Interviewer: What is the target, and where is its site?

Designer: It is a bacterial transcriptional regulator of the Rrf2 family. The site spans a helical face and neighbouring strands and loops. Every structure and binding outcome here is computed, and nothing is measured.

Interviewer: The target sequence is: MRVSAKAEYACRAVLELTRYHDKAEVIHISDIAVRQSIPEKYLVQILLQLQRAGLVRSKRGATGGYSLARAPGEISLGDVIRAMDGALISVESLSGDAEITDQLSGQHVLKDVWMGVQEKLGEIMDGITFEDISRQAQKSLSMYYI

The starting minibinder, 67 residues long, is: GLSLEEIIEMMFEAVENGDKDLFDRALRYFIRFVEEDDEVDDDILLAVAELFTSLHEEYFGGEDEDQ

Here is the predicted structure of the unmutated complex.
Amino acid sequence: MRVSAKAEYACRAVLELTRYHDKAEVIHISDIAVRQSIPEKYLVQILLQLQRAGLVRSKRGATGGYSLARAPGEISLGDVIRAMDGALISVESLSGDAEITDQLSGQHVLKDVWMGVQEKLGEIMDGITFEDISRQAQKSLSMYYI
Amino acid sequence: GLSLEEIIEMMFEAVENGDKDLFDRALRYFIRFVEEDDEVDDDILLAVAELFTSLHEEYFGGEDEDQ
């Protein structure tokens, strides 16, 4: 399973917005891009997809920008990845409709195995929140600045 | 400022002429448009954003590999 570059950038964007959630501040697109090293050409699409998924909210105008639509503890890594990639799975490389009728090759069993692996990975990602990630980042910074 | 239609026209002109500088300018206008305008449906904005990304990858991808 591959996490796209776009999905990885989306996780960076959500993490940046998490930093400002407690301050009730919105962040401009260009500021997110600079602070997290995200190419602007991807970031607009990323933020609009996150907004469609209900993970971020926009404020329009000269003082506008983006903020989280939910608390960081309610946004999982899985939520962000699904919002970006949809279900692009590697099962496509194993077969198409022919697997329904091909009991002797074992291709349907391999598809079931890959689907099971994908499900377990999703459960793991759904258990990791941006509150967790933010707390871990804060813990690392405290170790360096004692 | 520029309308969304004018921005889209710049984008397609840039692709037609292979003009990356014009394409990048259209993108900057689009970013500002998305931040400042509240009249256009978000689904339309997303479709335009997807078009920018797709056309960049198809026509300018080898010219912009850095982040």

Each candidate faces the best design so far, the incumbent. What is the expected affinity change for binder replacements p.Asp37Gln, p.Leu45His and p.Asp64Phe?

Designer: A decrease, so the start stays. Two loops each lose an acid and helix 3 loses a leucine. Neither design docks reliably, so contacts cannot explain it.

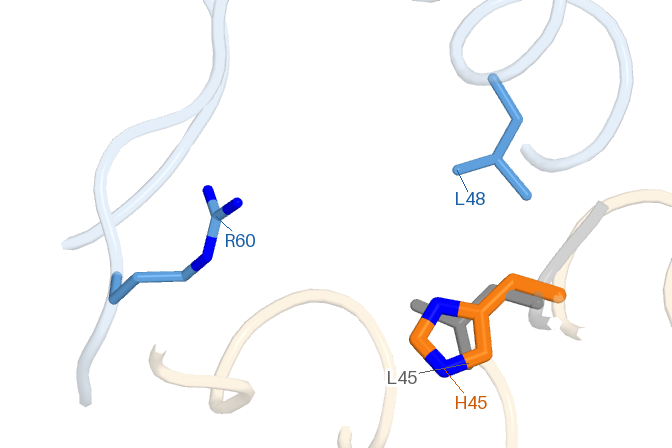
Binder p.Leu45His, old side chain gray and new orange, with target Leu48 and Arg60 in blue. In every panel, a dashed line is a polar contact in that particular model; some don't hold up in repeat predictions, and the text doesn't count them.

Interviewer: Is binding preserved, improved or reduced following p.Ile31Val, p.Asp43Glu and p.Glu63Ala?

Designer: Reduced, by prediction, and none is kept. These shorten a helix 2 side chain, lengthen a helix 3 acid and remove a loop charge. The binder's placement remains uncertain.

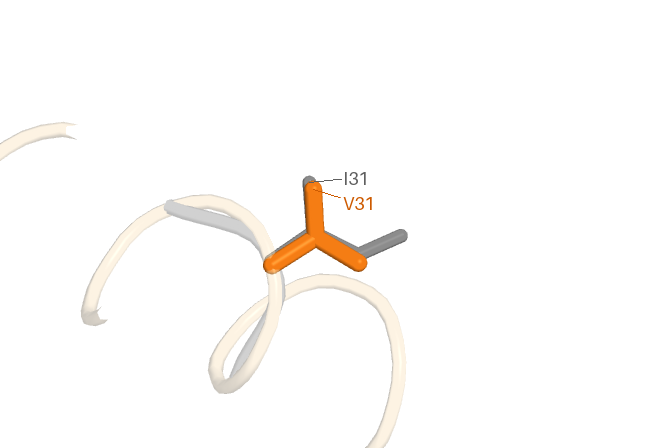
Binder p.Ile31Val, the old binder overlaid on the new pose, with no target residue near enough to draw.

Interviewer: Is binding lost with p.Thr53Val and p.Glu63Ala?

Designer: No, predicted binding is gained, and both carry forward. A credible pose emerges, with Val53 in helix 3 against target Tyr42 and Gln45. Trading a hydroxyl for a methyl plausibly suits that aromatic neighbour. Loop residue Ala63 makes no lasting contact, but neither replacement is isolated.

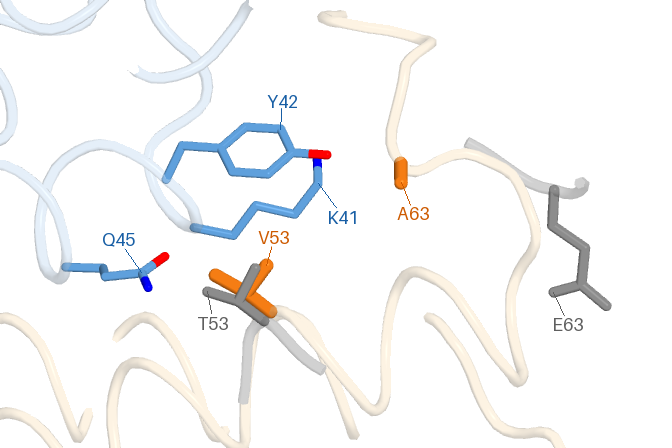
Binder p.Thr53Val and p.Glu63Ala, with target Lys41, Tyr42 and Gln45.

Interviewer: What's the binding outcome of p.Leu45Lys and p.Glu65Asp?

Designer: A large predicted reduction, so both are dropped. Binder Leu45 grazes target Leu48 and Arg60, while loop residue Glu65 has no stable partner. The candidate has no dependable pose, and blame cannot be divided.

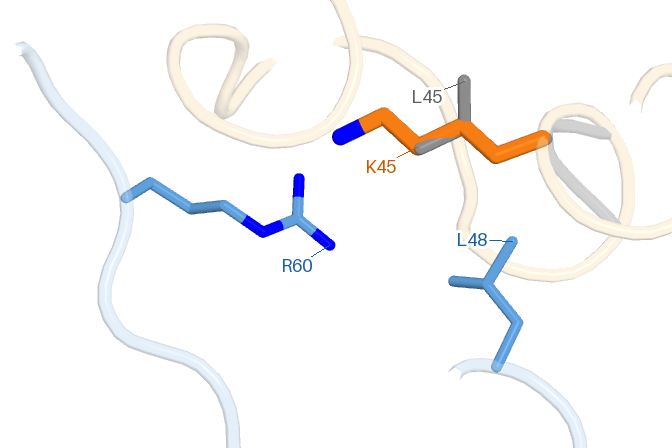
Binder p.Leu45Lys overlaid on the earlier pose, with target Leu48 and Arg60.

Interviewer: Suppose p.Glu35Asp and p.Asp37Ile are introduced. What happens to binding?

Designer: It is expected to weaken, and the incumbent stays. Binder Glu35, in helix 2, hydrogen-bonds to the backbones of target Ile29 and Gly61, and binder Asp37's backbone bonds to target Arg60. Docking becomes uncertain, perhaps because the shorter acid cannot reach or isoleucine distorts the loop.

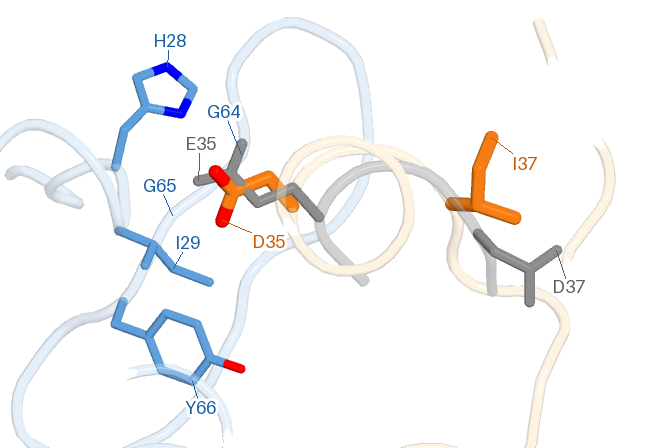
Binder p.Glu35Asp and p.Asp37Ile, with target His28, Ile29, Gly64, Gly65 and Tyr66.

Interviewer: How does the candidate with p.Val34Glu, p.Glu50Asp and p.His56Phe stack up against the incumbent?

Designer: Ahead on predicted binding, and all three are kept. In helix 2, Val34 rests on target Val44, whereas Glu34 forms a salt bridge with target Arg60 and hydrogen-bonds to Arg60 and Tyr66. Binder position 50 goes from packing against target Gln45 to hydrogen-bonding with it. Phe56, like the histidine, lies against target Lys41, and binder Leu45 settles onto target Leu48. The new polar pairings probably help, though credit belongs to the set.

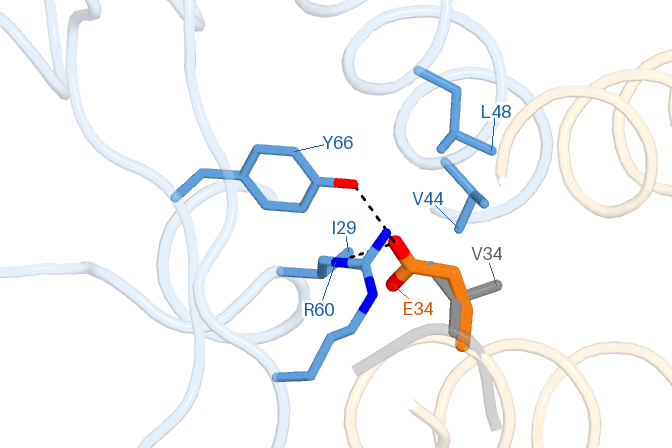
Binder p.Val34Glu, with target Ile29, Val44, Leu48, Arg60 and Tyr66.

Interviewer: What affinity change is expected for p.Glu34Val, p.Glu35Trp and p.Asp43Glu?

Designer: A decrease, so none stays. Binder Val34 only brushes target Arg60 and Tyr66. Trp35 lies against target His28 and Gly64 but gives up the bond to Ile29, and binder Glu43 scarcely reaches target Arg52. The new packing apparently cannot replace the lost polar contacts.

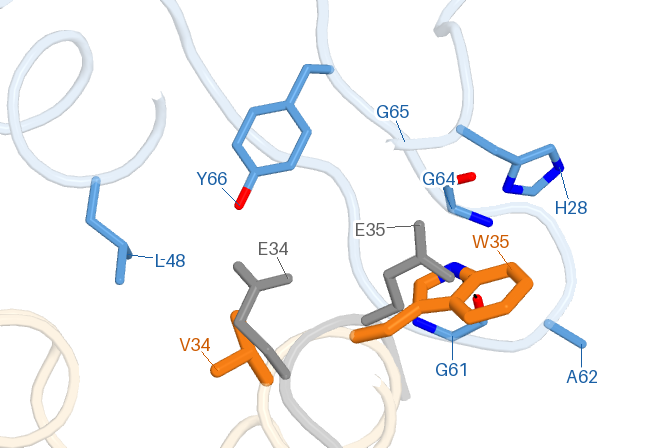
Binder p.Glu35Trp and p.Glu34Val, with target residues including His28, Gly61, Gly64 and Tyr66.

Interviewer: Is binding preserved, improved or reduced following p.Leu45Lys alone?

Designer: Greatly improved in the prediction, making a new incumbent. Lys45 gives up leucine's packing on target Leu48 and sits near the like-charged Arg60, which hardly explains a gain. The benefit may be indirect: binder Glu34 now packs against target Val44, and Glu35 gains target Gly64 and a hydrogen bond to His28, although binder Leu46 leaves target Arg52. The earlier lysine candidate has a different background and also carries p.Glu65Asp, so context seems to matter.

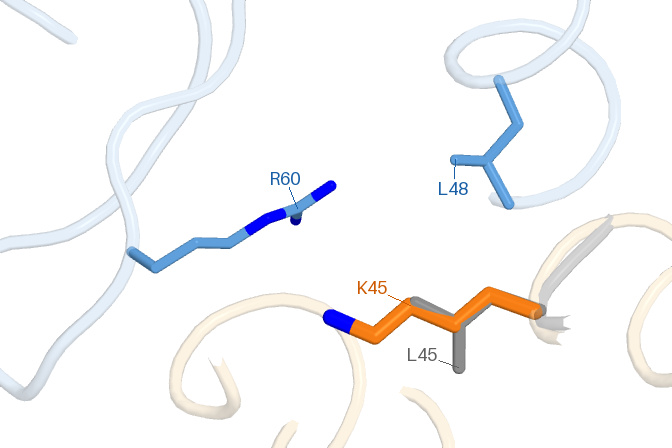
Binder p.Leu45Lys, with target Leu48 and Arg60.

Interviewer: Is binding lost with p.Lys45Leu and p.Val53Phe?

Designer: Yes, predicted binding declines sharply, and both are discarded. No reliable pose remains. The first replacement undoes the previous gain, and phenylalanine may be too bulky where valine meets target Tyr42 and Gln45.

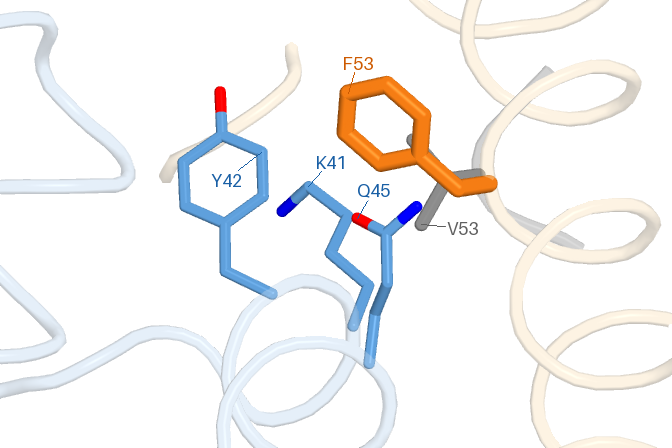
Binder p.Val53Phe, with target Lys41, Tyr42 and Gln45.

Interviewer: What's the binding outcome of p.Ser54Glu?

Designer: No meaningful predicted shift, so serine stays. Neither side chain at this helix 3 position consistently meets the target, which may explain the tolerance.

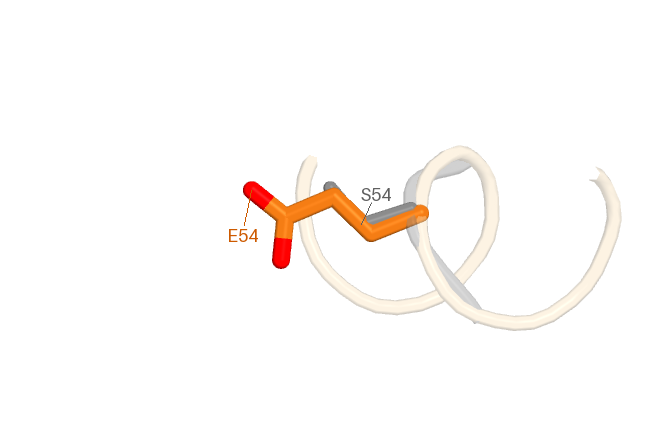
Binder p.Ser54Glu, with no target residue close enough to draw.

Interviewer: Suppose the binder receives p.Glu5Lys, p.Arg28Lys and p.Glu58Lys. What happens?

Designer: Probably little change in modelled binding, and the incumbent holds. Positions 5 and 58, in helices 1 and 3, stay off the interface. Lys28 in helix 2 adds a salt bridge to target Glu40 that arginine lacks, but such pairs often yield little when water competes.

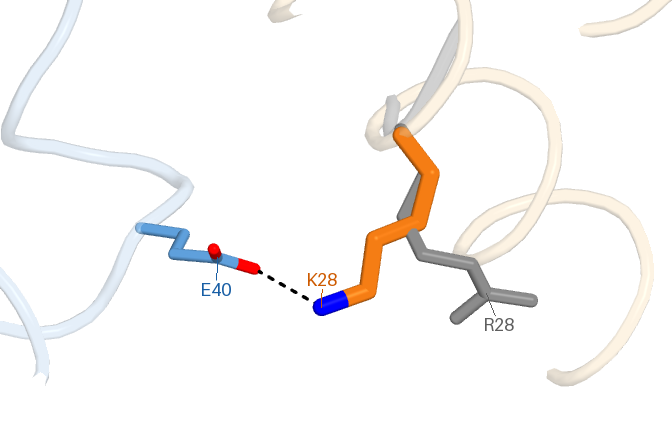
Binder p.Arg28Lys, with target Glu40.

Interviewer: How does p.Leu51Met stack up against the incumbent?

Designer: Far behind on predicted binding, so leucine stays. Leu51 has no persistent target contact, yet methionine leaves the docking uncertain. Interface contacts don't explain this; the leucine might support helix 3 within the binder.

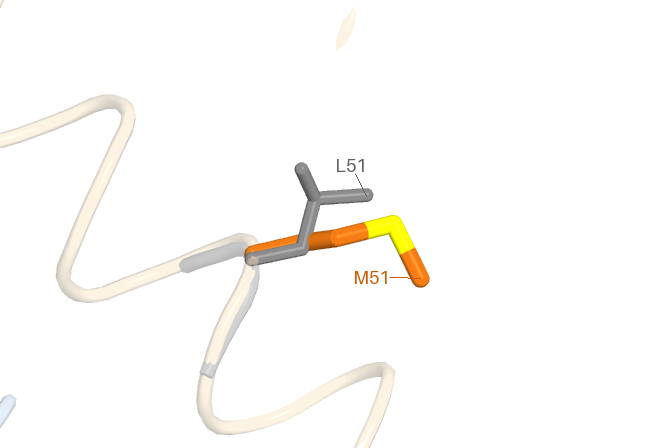
Binder p.Leu51Met overlaid on the earlier pose, with no target residue within drawing range.

Interviewer: What is the expected affinity change for p.Leu46Val, p.Phe56Glu and p.Gln67Phe?

Designer: A large decrease, and none is kept. Binder Leu46 touches target Gln45, Leu48 and Gln49, while the smaller valine touches Leu48 and Arg52. Binder Val53 also loses target Gln45. Glu56 adds a salt bridge to target Lys41, and terminal Phe67 newly reaches target Lys6 and Tyr42, but these seemingly cannot offset looser packing along helix 3.

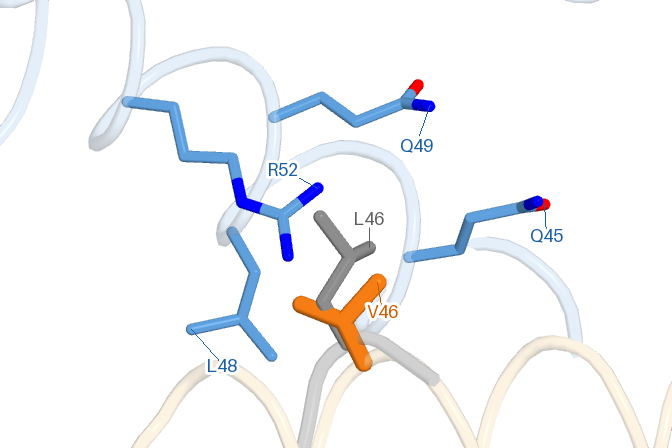
Binder p.Leu46Val, with target Gln45, Leu48, Gln49 and Arg52.

Interviewer: Is binding preserved, improved or reduced following p.Glu36Asp and p.Val53Arg?

Designer: Much reduced, by prediction, so both go. Binder Glu36 pairs backbone to backbone with target Gly61, and Val53 fits against target Tyr42 and Gln45. The candidate finds no convincing pose. Aspartate may unsettle the end of helix 2, or the long, charged arginine may fit poorly.

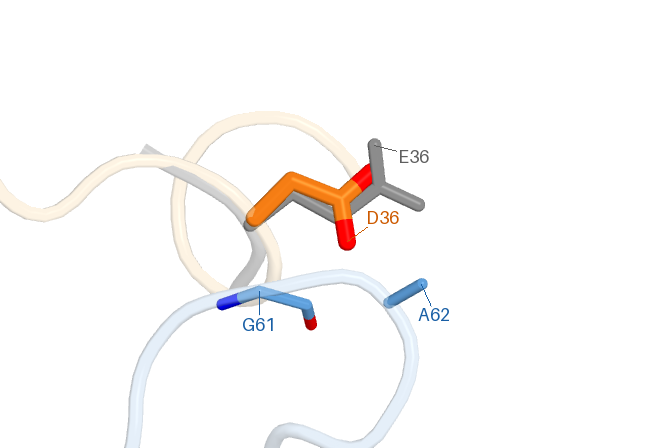
Binder p.Glu36Asp overlaid on the earlier pose, with target Gly61 and Ala62.

Interviewer: Is binding lost with p.Val53Leu and p.Phe56Ile?

Designer: Yes, computed binding declines steeply, and the incumbent remains. Its packing against target Lys41, Tyr42 and Gln45 gives way to an uncertain placement. Both replacements are hydrophobic, suggesting that shape matters at one or both positions.

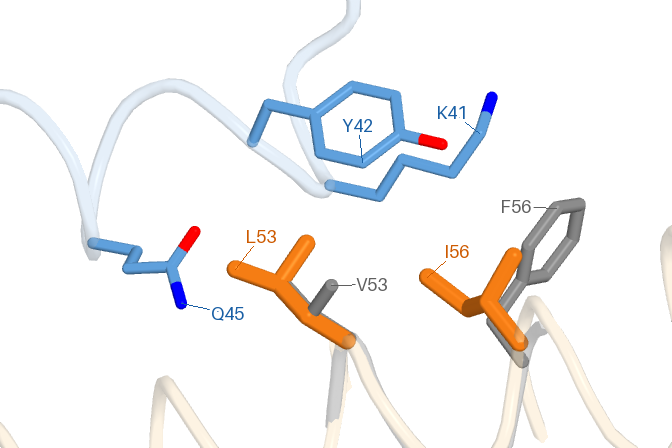
Binder p.Val53Leu and p.Phe56Ile overlaid on the earlier pose, with target Lys41, Tyr42 and Gln45.

Interviewer: What's the binding outcome of p.Glu34Val, p.Asp50Glu and p.Val53Thr?

Designer: A large predicted reduction, so these reversions are rejected. They alter the binder's partners for target Arg60, Tyr66, Gln45 and Tyr42 at once, and no trustworthy pose survives. Their separate costs are unknown.

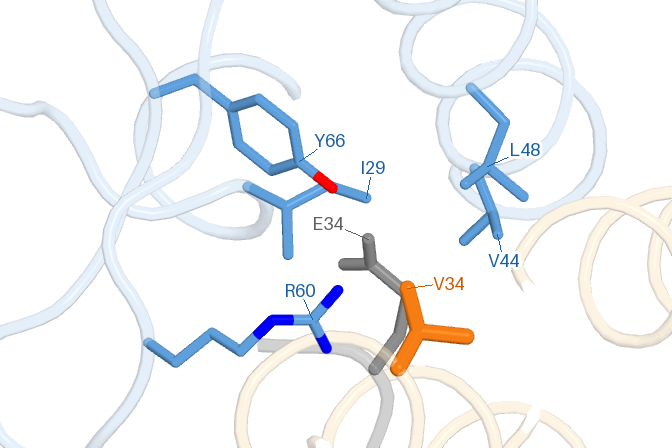
Binder p.Glu34Val, with target Ile29, Val44, Leu48, Arg60 and Tyr66.

Interviewer: Which design is best overall?

Designer: The one carrying p.Val34Glu, p.Leu45Lys, p.Glu50Asp, p.Thr53Val, p.His56Phe and p.Glu63Ala. Its predicted binding is far better than the start's, with a confidently modelled interface.

Its sequence is: GLSLEEIIEMMFEAVENGDKDLFDRALRYFIRFEEEDDEVDDDIKLAVADLFVSLFEEYFGGADEDQ

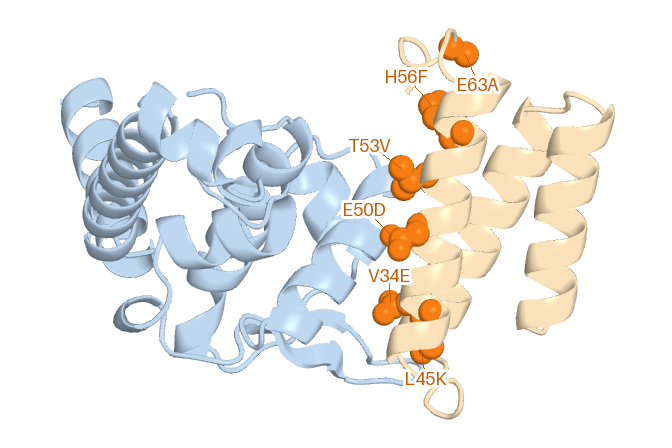
The final complex, target pale blue and binder pale orange, with side chains that differ from the start as orange spheres.

Interviewer: What does this target want from a binder?

Designer: The predictions favor an interface carried by helices 2 and 3. On helix 2, they favor long acids: Glu34 for target Arg60 and Tyr66, and Glu35 for target His28 and Ile29. Hydrophobic binder Leu27, Phe30 and Ile31 pack alongside, and Glu36's backbone meets target Gly61.

On helix 3, they favor leucine at 46 against target Leu48, a short acid at 50 for target Gln45, compact valine at 53 against target Tyr42, and phenylalanine at 56 along target Lys41. Binder Asp42 and Asp43 pair with target Arg60 and Arg52. Binder Lys45, in this background, and Leu51 are preferred for reasons their own contacts leave unclear.

Candidates that shorten the helix 2 acids, trim Leu46, or replace Val53 or Phe56 are predicted to fare worse, though that evidence comes from combined replacements. Those adding salt bridges to target Glu40 or Lys41 show no net predicted gain, so avoid trading fitted packing for an extra charge pair.